User: The target is a DUF4536 domain-containing protein from Saprolegniaceae: MLDEDNKRSSRPTDCLECRVTGTMTCLAVATYSFHELAKTPPAQVGHRRWLFAFGSAWVGAAIARVVY
The starting antibody Fv, numbered sequentially along each chain, is: VH: QVQLQQPGTELVKPGASVKLSCKASGYTSIFDDYHWVKQRPGQGLEWIGHIFPLLATTNYNEKFKRMATLTVDKSSSTAYMQLSSLTSEDSAVYYCARNDPDYGGLFAYWGQGTSVTVSS VL: EIQMTQTTSSLSASLGDRVTISCRASQDIDNNLNWYQQKPDGTVKLLIYYANKLQSGVPSRFSGSGSGTDYSLTISNLEQEDIATYFCQQFEENTYTFGGGTKLEIK

Predicted complex (target, then binder):
């Protein structure tokens, strides 16, 4: 944990349990999306691209939850 | 335009393994699958499987599942197929092919094929 | 599993002829069918995709037709460079099955 050396823990909405839960939720959605991408046939080009974009957005959200 | 480079020939002893390479150059994408196709002399084409480079996930023809292993090195744009426990029935030309980025059901780009000969 | 049948394994024709190569699927593949040309040197090239669409750079004397389970490739005005083996290939349900091939020769 970063408690003692990280002044950024004083931000609004700084709840360790909230940040952990939010990050894990975002990663779970991203993981589901990439799992579905791996199962999608190559012929479904649009669906594969959509699943990649959707999963990547949730990875970005997970990173944001860690930083902010 | 994509180009696929494969070695011309491989000589292998029965029971051994061989690792075939397929190097892509030109416009390449991690969204375009690498497919592998077998052709024995005087015979037709047989699909072996494909690998999705983004996730390194594979889909195999059940016939080849126990002898073929597909891998990819994204940094070098090179796909590999390892064939194990080779017999004389595995002497064939092995092609790699890639999908069109807009039409994923067709093999738009083909390598020249690697001729594998299994003999004692 | 979807089986692809090309009943004619070898076909002879004269230069300038119209040649038709047939392919039958074991079930409806909804035009999810491609045609490939393999030259004698082993070079493979896509000709027709989605049953009837001409690939870029392929001469217009090649055409595809058919639906359901029965498909055909037609070469009008046969040329010397068209000596090759022709394969149909289905891609329904993330499987990829080729026909046995039809070898085209000039009389």
């Amino acid at each position: 944990m970063l408690d003692e050396d990280n002044k950024r823990s004083s931000r609004p909405t700084d709840c360790l349990e909230c940040r952990v839960t939010g990050t894990m939720t975002c990663l779970a959605v991203a993981t589901y999306s990439f799992h579905e991408l791996a199962k999608t046939p190559p012929a479904q080009v649009g669906h594969r691209r959509w699943l990649f974009a959707f999963g990547s957005a949730w990875v970005g959200a997970a990173i944001a939850r860690v930083v902010y | 335009q994509v180009q696929l480079q494969q070695p011309g020939t491989e000589l292998v002893k029965p029971g051994a393994s061989v690792k075939l390479s397929c190097k892509a150059s030109g416009y390449t994408s991690i969204f375009d699958d690498y497919h592998w196709v077998k052709q024995r002399p005087g015979q037709g084409l047989e699909w072996i499987g494909h690998i999705f480079p983004l996730l390194a996930t594979t889909n195999y023809n059940e016939k080849f599942k126990r002898m073929a292993t597909l891998t990819v090195d994204k940094s070098s744009s090179t796909a590999y197929m390892q064939l194990s426990s080779l017999t004389s029935e595995d002497s064939a030309v092995y092609y790699c092919a890639r999908n069109d980025p807009d039409y994923g059901g067709l093999f738009a780009y083909w390598g020249q094929g690697t001729s594998v000969t299994v003999s004692s | 599993e979807i089986q692809m049948t090309q009943t004619t394994s070898s076909l002879s024709a004269s230069l300038g002829d119209r040649v038709t190569i047939s392919c039958r699927a074991s079930q409806d593949i909804d035009n999810n069918l491609n045609w490939y040309q393999q030259k004698p040197d082993g070079t493979v090239k896509l000709l027709i995709y989605y049953a009837n669409k001409l690939q870029s750079g392929v001469p217009s004397r090649f055409s595809g037709s058919g639906s359901g389970t029965d498909y055909s490739l037609t070469i009008s005005n046969l040329e010397q460079e068209d000596i090759a083996t022709y394969f149909c290939q289905q891609f329904e349900e993330n499987t990829y099955t080729f026909g046995g091939g039809t070898k085209l020769e000039i009389k």

Advisor: All structures and binding changes here are computed predictions that no measurement has confirmed.

User: What does VH F52V + VH L55F + VH N99Y + VL N94K do?

Advisor: VH F52 rests against target L37 and R48, VH L55 against L37 and A38, and VL N94 against P41, while VH N99 grazes P42. Predicted binding is far weaker, so the starting design remains the incumbent, the basis for the next mutant. No reliable pose emerges. Shrinking VH F52 may remove useful packing, but no single replacement can be blamed.

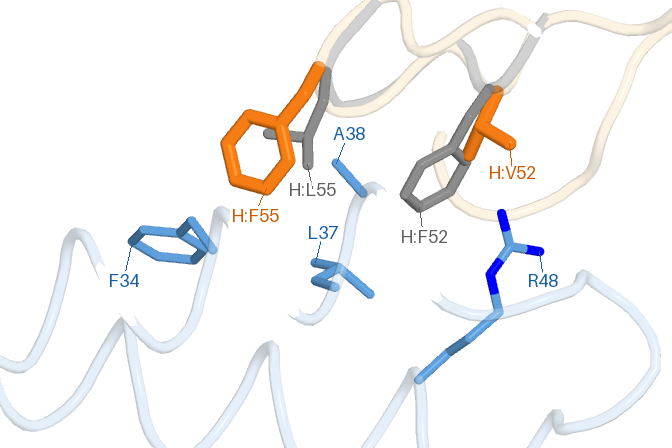
VH L55F + VH F52V overlaid on the earlier pose near target F34, L37, A38 and R48, with old side chains gray, new ones orange and target residues blue. In every panel, a dashed line is a polar contact in that particular model; the text counts only contacts that most of the models share.

User: What about VH F31N + VH G104L + VL F91Y?

Advisor: VH F31 contacts target R49 and F52, VH G104 skims P42, A43 and V45, and VL F91 meets A43. Predicted affinity falls steeply, and the mutant cannot be placed with confidence. Asparagine may offer too little nonpolar surface, or the larger side chains may crowd the target loop.

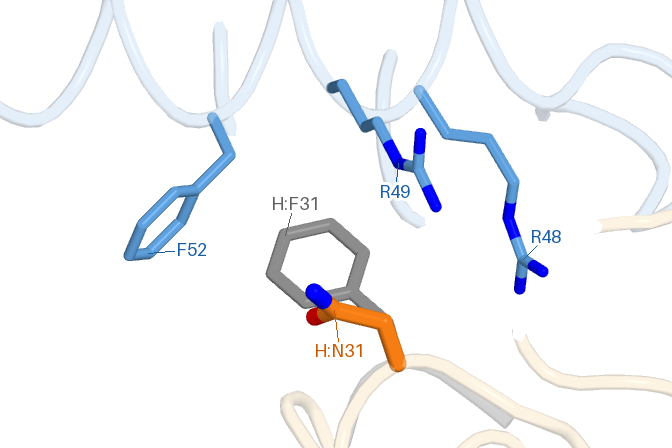
VH F31N overlaid on the earlier pose, with target R48, R49 and F52.

User: And VH F52S + VH Y103M + VH G104P + VL Y96N?

Advisor: VH F52 lies against target L37 and R48. The others make glancing contacts: VH Y103 with target V45, VH G104 with P42, A43 and V45, and VL Y96 with P42. The set is predicted to destabilize the complex severely. Its pose is uncertain, though losing aromatic rings and stiffening CDR-H3 with proline are both plausible costs.

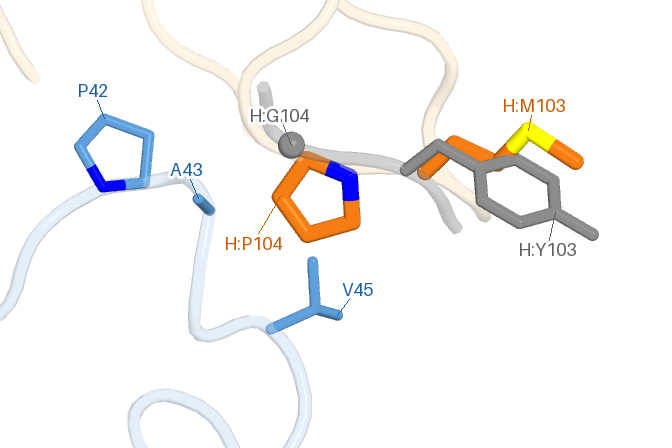
VH G104P + VH Y103M overlaid on the earlier pose, with target P42, A43 and V45.

User: How does VL F91L fare alone?

Advisor: This CDR-L3 ring sits against target A43. With leucine, the modelled interaction gets much weaker, and there is no dependable pose. Since leucine is also hydrophobic, the ring's size or flat shape probably matters.

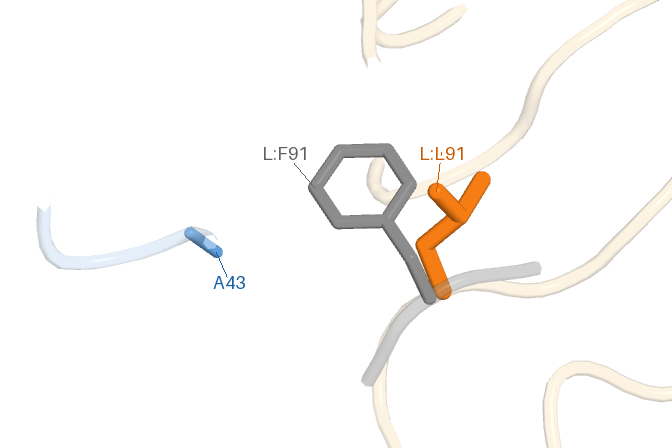
VL F91L overlaid on the earlier pose, with target A43.

User: What happens with VH F31M?

Advisor: The phenylalanine, in CDR-H1, leans on target R49 and F52. Predicted affinity rises, and this mutant becomes the incumbent. Methionine keeps target F52 and trades R49 for R48. Its flexible chain may fit better between an aromatic ring and the nonpolar stem of an arginine.

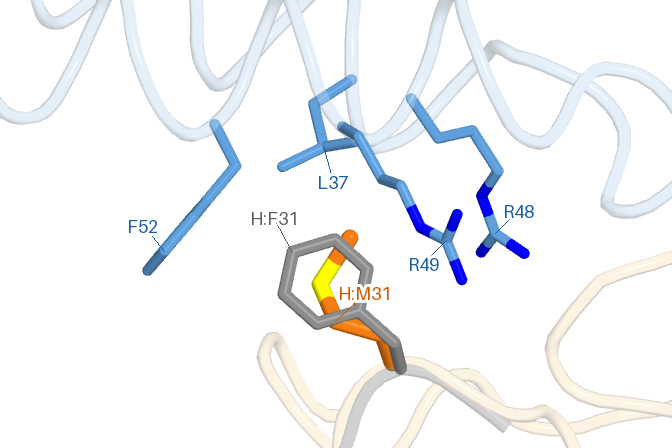
VH F31M with target L37, R48, R49 and F52.

User: What about VH D33N?

Advisor: This CDR-H1 aspartate contacts target P42 and forms a salt bridge with R48. Predicted binding is far weaker than the incumbent's, and no trustworthy pose results. Asparagine has nearly the same shape but no charge, which suggests that the charge pairing is what counts.

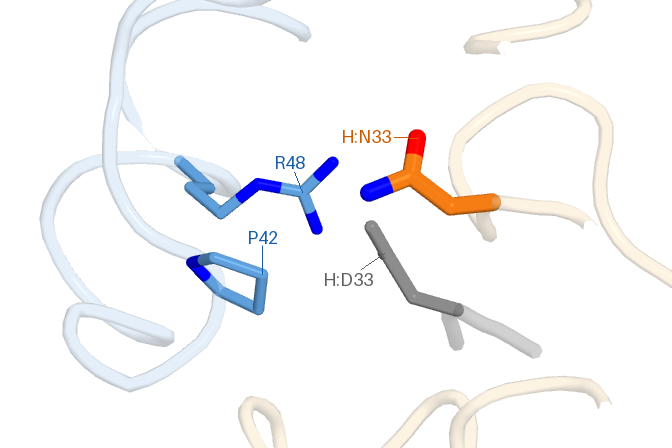
VH D33N with target P42 and R48.

User: What comes of VH L54F + VH G105A?

Advisor: VH L54, in CDR-H2, touches target F52, and VH G105, in CDR-H3, brushes P42 and A43. The pair is predicted to stabilize the complex, and both are carried forward.

The new ring spans target F34, L37 and F52, a hydrophobic patch on the helices. VH A105 has no lasting target contact, but VH L106 now meets target P42 and A43, and VL Y50 hydrogen-bonds to the A43 backbone. VH D102 loses its salt bridge to target R49. Wider hydrophobic coverage, a resettled CDR-H3 or both could explain the gain.

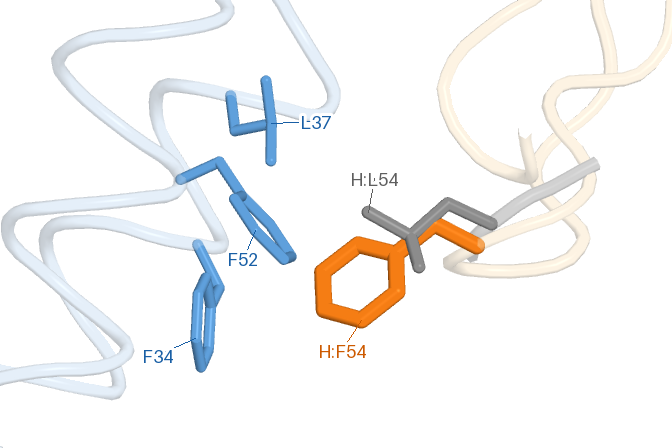
VH L54F with target F34, L37 and F52.

User: And VH F54I + VH G104N + VL E93G?

Advisor: VH F54 covers target F34, L37 and F52, VH G104 grazes V45, and VL E93 has no consistent partner. The modelled interaction gets far weaker.

Isoleucine retains only target F52. The VL Y50 hydrogen bond disappears, as does the contact of VL N94 with target P41. VH N104 hydrogen-bonds to the backbone of target P42 and A43 and presses on A43 and V45, but the losses apparently outweigh this.

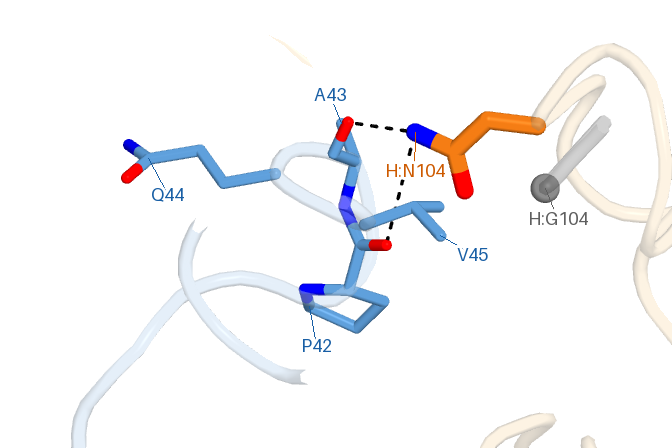
VH G104N with target P42, A43, Q44 and V45.

User: What does VH P53V + VH T57S + VL Y50W + VL E93G give?

Advisor: VH T57 lightly touches target A38, and VL Y50 hydrogen-bonds to the A43 backbone. VH P53 and VL E93 make no persistent contact. Predicted binding is stronger, making this the incumbent.

VL W50 lays its ring against target A43, and VH S57 still only skims A38, while the other two remain without steady partners. VH D102 regains its salt bridge to target R49, and VL N94 leaves P41. Tryptophan's broad face may help, though its share is not isolated.

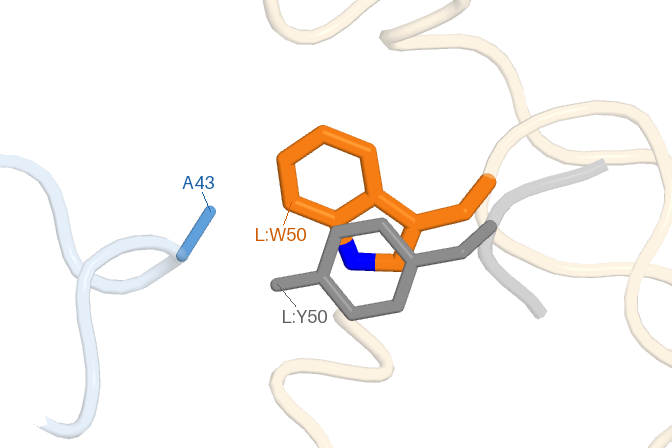
VL Y50W with target A43.

User: How about VH F54P + VH L55I?

Advisor: VH F54 spans target F34, L37 and F52, and VH L55 meets L37 and A38. Predicted affinity falls. Isoleucine preserves the leucine's partners, but proline reaches only target F52. Uncovering the hydrophobic patch is the likely cost, despite added contacts from VH M31 to target R49 and VH S57 to A38.

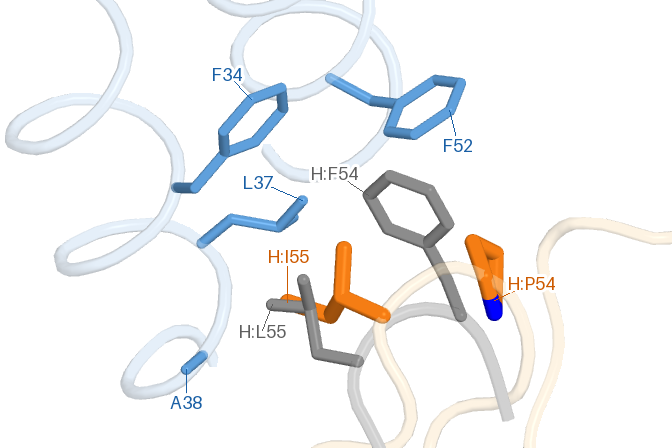
VH L55I + VH F54P with target F34, L37, A38 and F52.

User: And VH P101W?

Advisor: This CDR-H3 proline just reaches target V45 and R49. Predicted affinity is essentially unchanged, so the incumbent stays. Tryptophan lies against target V45, R48 and R49, and its backbone hydrogen-bonds to R49. VH S57 also settles on target A38, but the VH D102 salt bridge breaks. The gains and losses may simply cancel.

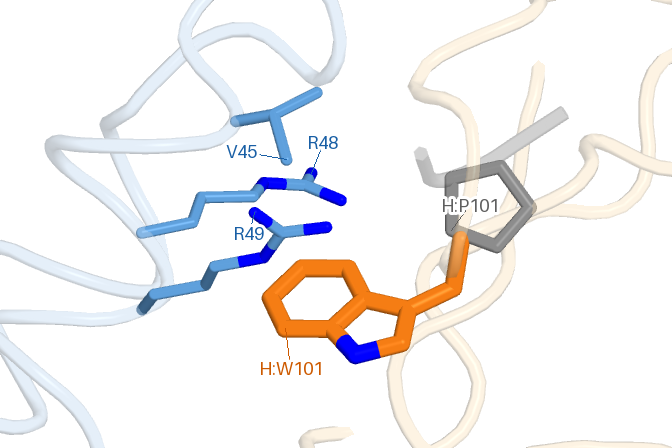
VH P101W with target V45, R48 and R49.

User: What about VH P101L + VH G104N + VL T95D?

Advisor: VH P101 grazes target V45 and R49, VH G104 grazes A43 and V45, and VL T95 has no regular contact. The modelled interaction gets stronger, and all three replacements join the incumbent.

VH N104 hydrogen-bonds to the backbone of target A43 and rests on V45. VH L101 remains marginal, VL D95 finds no partner, and the VH D102 salt bridge is lost. An amide suits exposed loop backbone, so asparagine plausibly contributes. Its earlier appearance came with VH F54I, which may have masked a benefit.

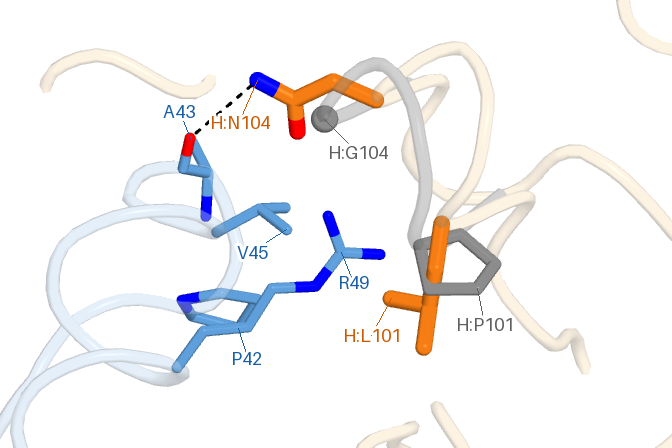
VH G104N + VH P101L with target P42, A43, V45 and R49.

User: What does VH F52I do?

Advisor: This CDR-H2 ring contacts target L37 and R48. The replacement is predicted to destabilize the complex. Isoleucine keeps both partners and adds target A38, and VH M31 gains R49, but VH D33 slips off P42. These contacts do not clearly explain the result, though a flat ring may fit more snugly than a branched chain.

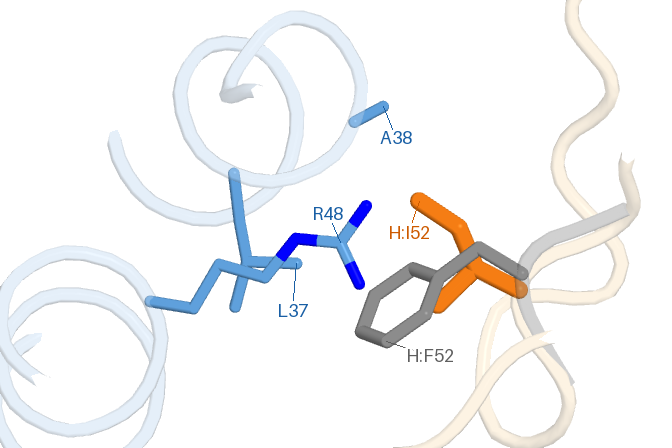
VH F52I with target L37, A38 and R48.

User: And VH H50F + VH S57F + VH N59Y + VL Y96E?

Advisor: VH H50 sits against target P42, which VL Y96 brushes, and VH S57 against A38, which VH N59 brushes. Predicted binding is weaker.

The new residues keep those contacts, except VH Y59. VH H35 gains target P42, VH L101 gains V45 and VL W50 regains A43, while VH L55 loses a contact it had acquired with F34. The cause is unclear, but glutamate beside a nonpolar proline may be unfavorable.

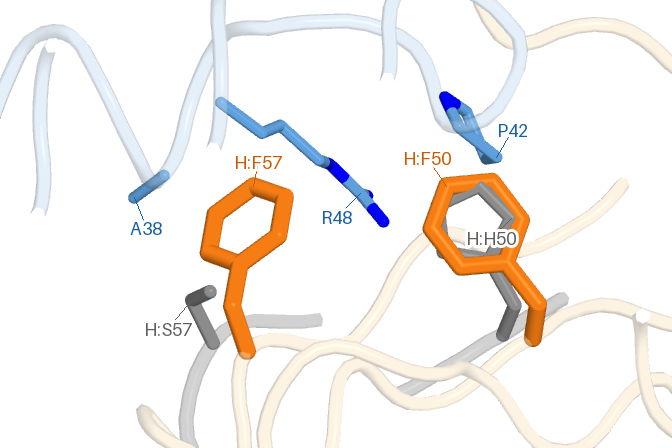
VH H50F + VH S57F with target A38, P42 and R48.

User: How does VH I30P + VH M31I + VH L55F + VH L101D fare?

Advisor: VH I30 has no stable contact, VH M31 meets target R48 and F52, VH L55 covers F34, L37 and A38, and VH L101 skims V45 and R49. Predicted affinity falls sharply.

VH P30 reaches target F52, VH I31 adds R49, and the VH D101 backbone hydrogen-bonds to R49. However, VH F55 misses target A38, and VH F54 loses F34 and L37. The bulkier residue at VH 55 may displace its neighbor from the patch.

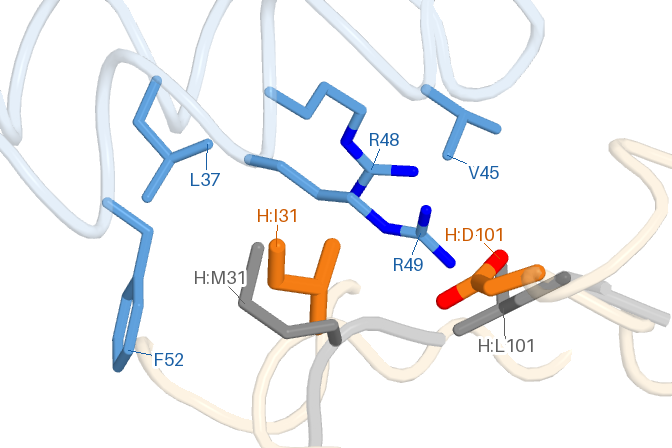
VH M31I + VH L101D with target L37, V45, R48, R49 and F52.

User: What about VH F54G + VH L55A + VH S57A + VH L101M?

Advisor: VH F54, L55 and S57 together cover target F34, L37, A38 and F52, while VH L101 grazes V45 and R49. The modelled interaction gets weaker.

Glycine hardly reaches target F52, both alanines meet F34, and methionine brushes P42 and V45. VH D33 and H50 release target P42, with the histidine hydrogen-bonding to the A38 backbone instead. VH M31 moves from target R48 to R49, and VH I30 picks up target F52. The small side chains probably leave the helices poorly covered and let the binder shift.

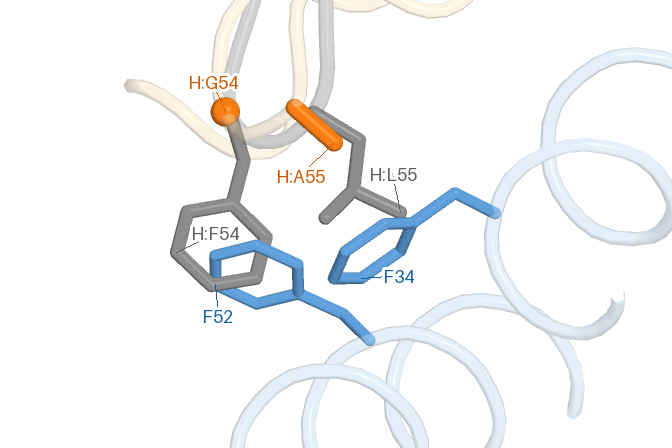
VH L55A + VH F54G with target F34 and F52, the old binder overlaid on the new pose.

User: And VH D33N + VH F52L + VL Y96L?

Advisor: VH D33 touches target P42 and pairs with R48, VH F52 contacts L37 and R48, and VL Y96 skims P42. The combination is predicted to destabilize the complex greatly.

VH N33 keeps only target P42, VH L52 keeps only L37, and VL L96 has no steady partner. VH M31 also loses target R48, and VH L55 loses L37 and A38. New contacts form from VH I30 to target F52, VH Y103 to V45 and VL N94 to the K39 backbone. Letting go of target R48 is the likely cost, consistent with VH D33N alone.

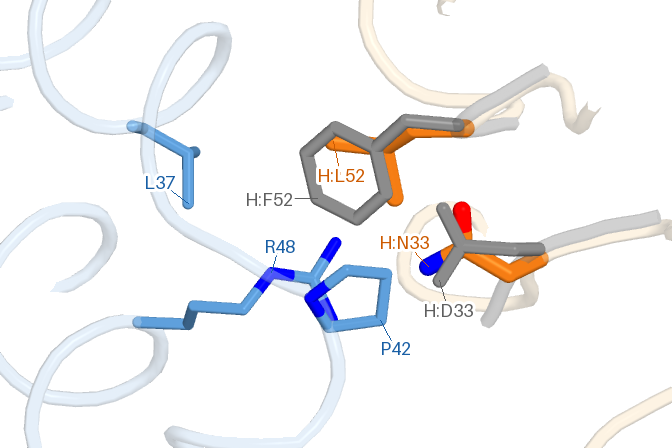
VH D33N + VH F52L with target L37, P42 and R48.

User: Which design comes out best overall?

Advisor: It carries VH F31M + P53V + L54F + T57S + P101L + G104N + G105A and VL Y50W + E93G + T95D. Its predicted binding is far stronger than the starting design's, and its interface is modelled with confidence: VH: QVQLQQPGTELVKPGASVKLSCKASGYTSIMDDYHWVKQRPGQGLEWIGHIFVFLASTNYNEKFKRMATLTVDKSSSTAYMQLSSLTSEDSAVYYCARNDLDYNALFAYWGQGTSVTVSS VL: EIQMTQTTSSLSASLGDRVTISCRASQDIDNNLNWYQQKPDGTVKLLIYWANKLQSGVPSRFSGSGSGTDYSLTISNLEQEDIATYFCQQFEGNDYTFGGGTKLEIK

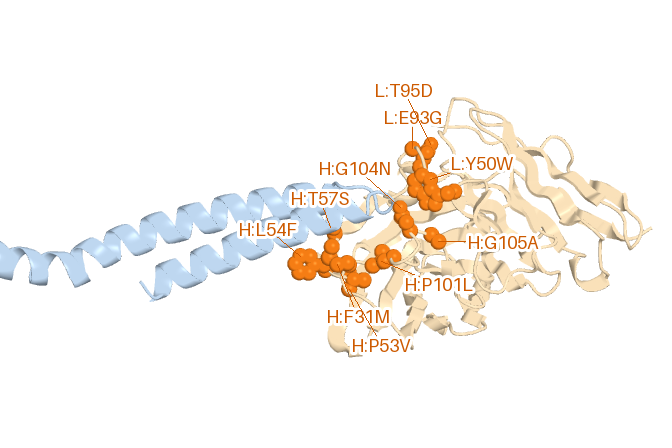
The whole final complex, target pale blue and binder pale orange, with side chains that differ from the start as orange spheres.

User: What does this target want from a binder?

Advisor: The predictions favor hydrophobic coverage of target F34, L37, A38 and F52, with phenylalanine at VH 54, leucine at VH 55 and a small serine alongside at VH 57. Around target R48, they favor a negative charge at VH 33, an aromatic ring at VH 52 and a flexible methionine at VH 31, each supported by a single replacement.

At the target's P42 and A43 loop, they favor packing by VH H50, VH L106 and the ring of VL F91, probably helped by a hydrogen bond from VH N104 to the backbone. The salt bridge to target R49 appears dispensable.

They argue against neutralizing VH D33, replacing the rings at VH 52, VH 54 or VL 91 with smaller side chains, and adding contacts elsewhere at the expense of target R48 or the hydrophobic patch.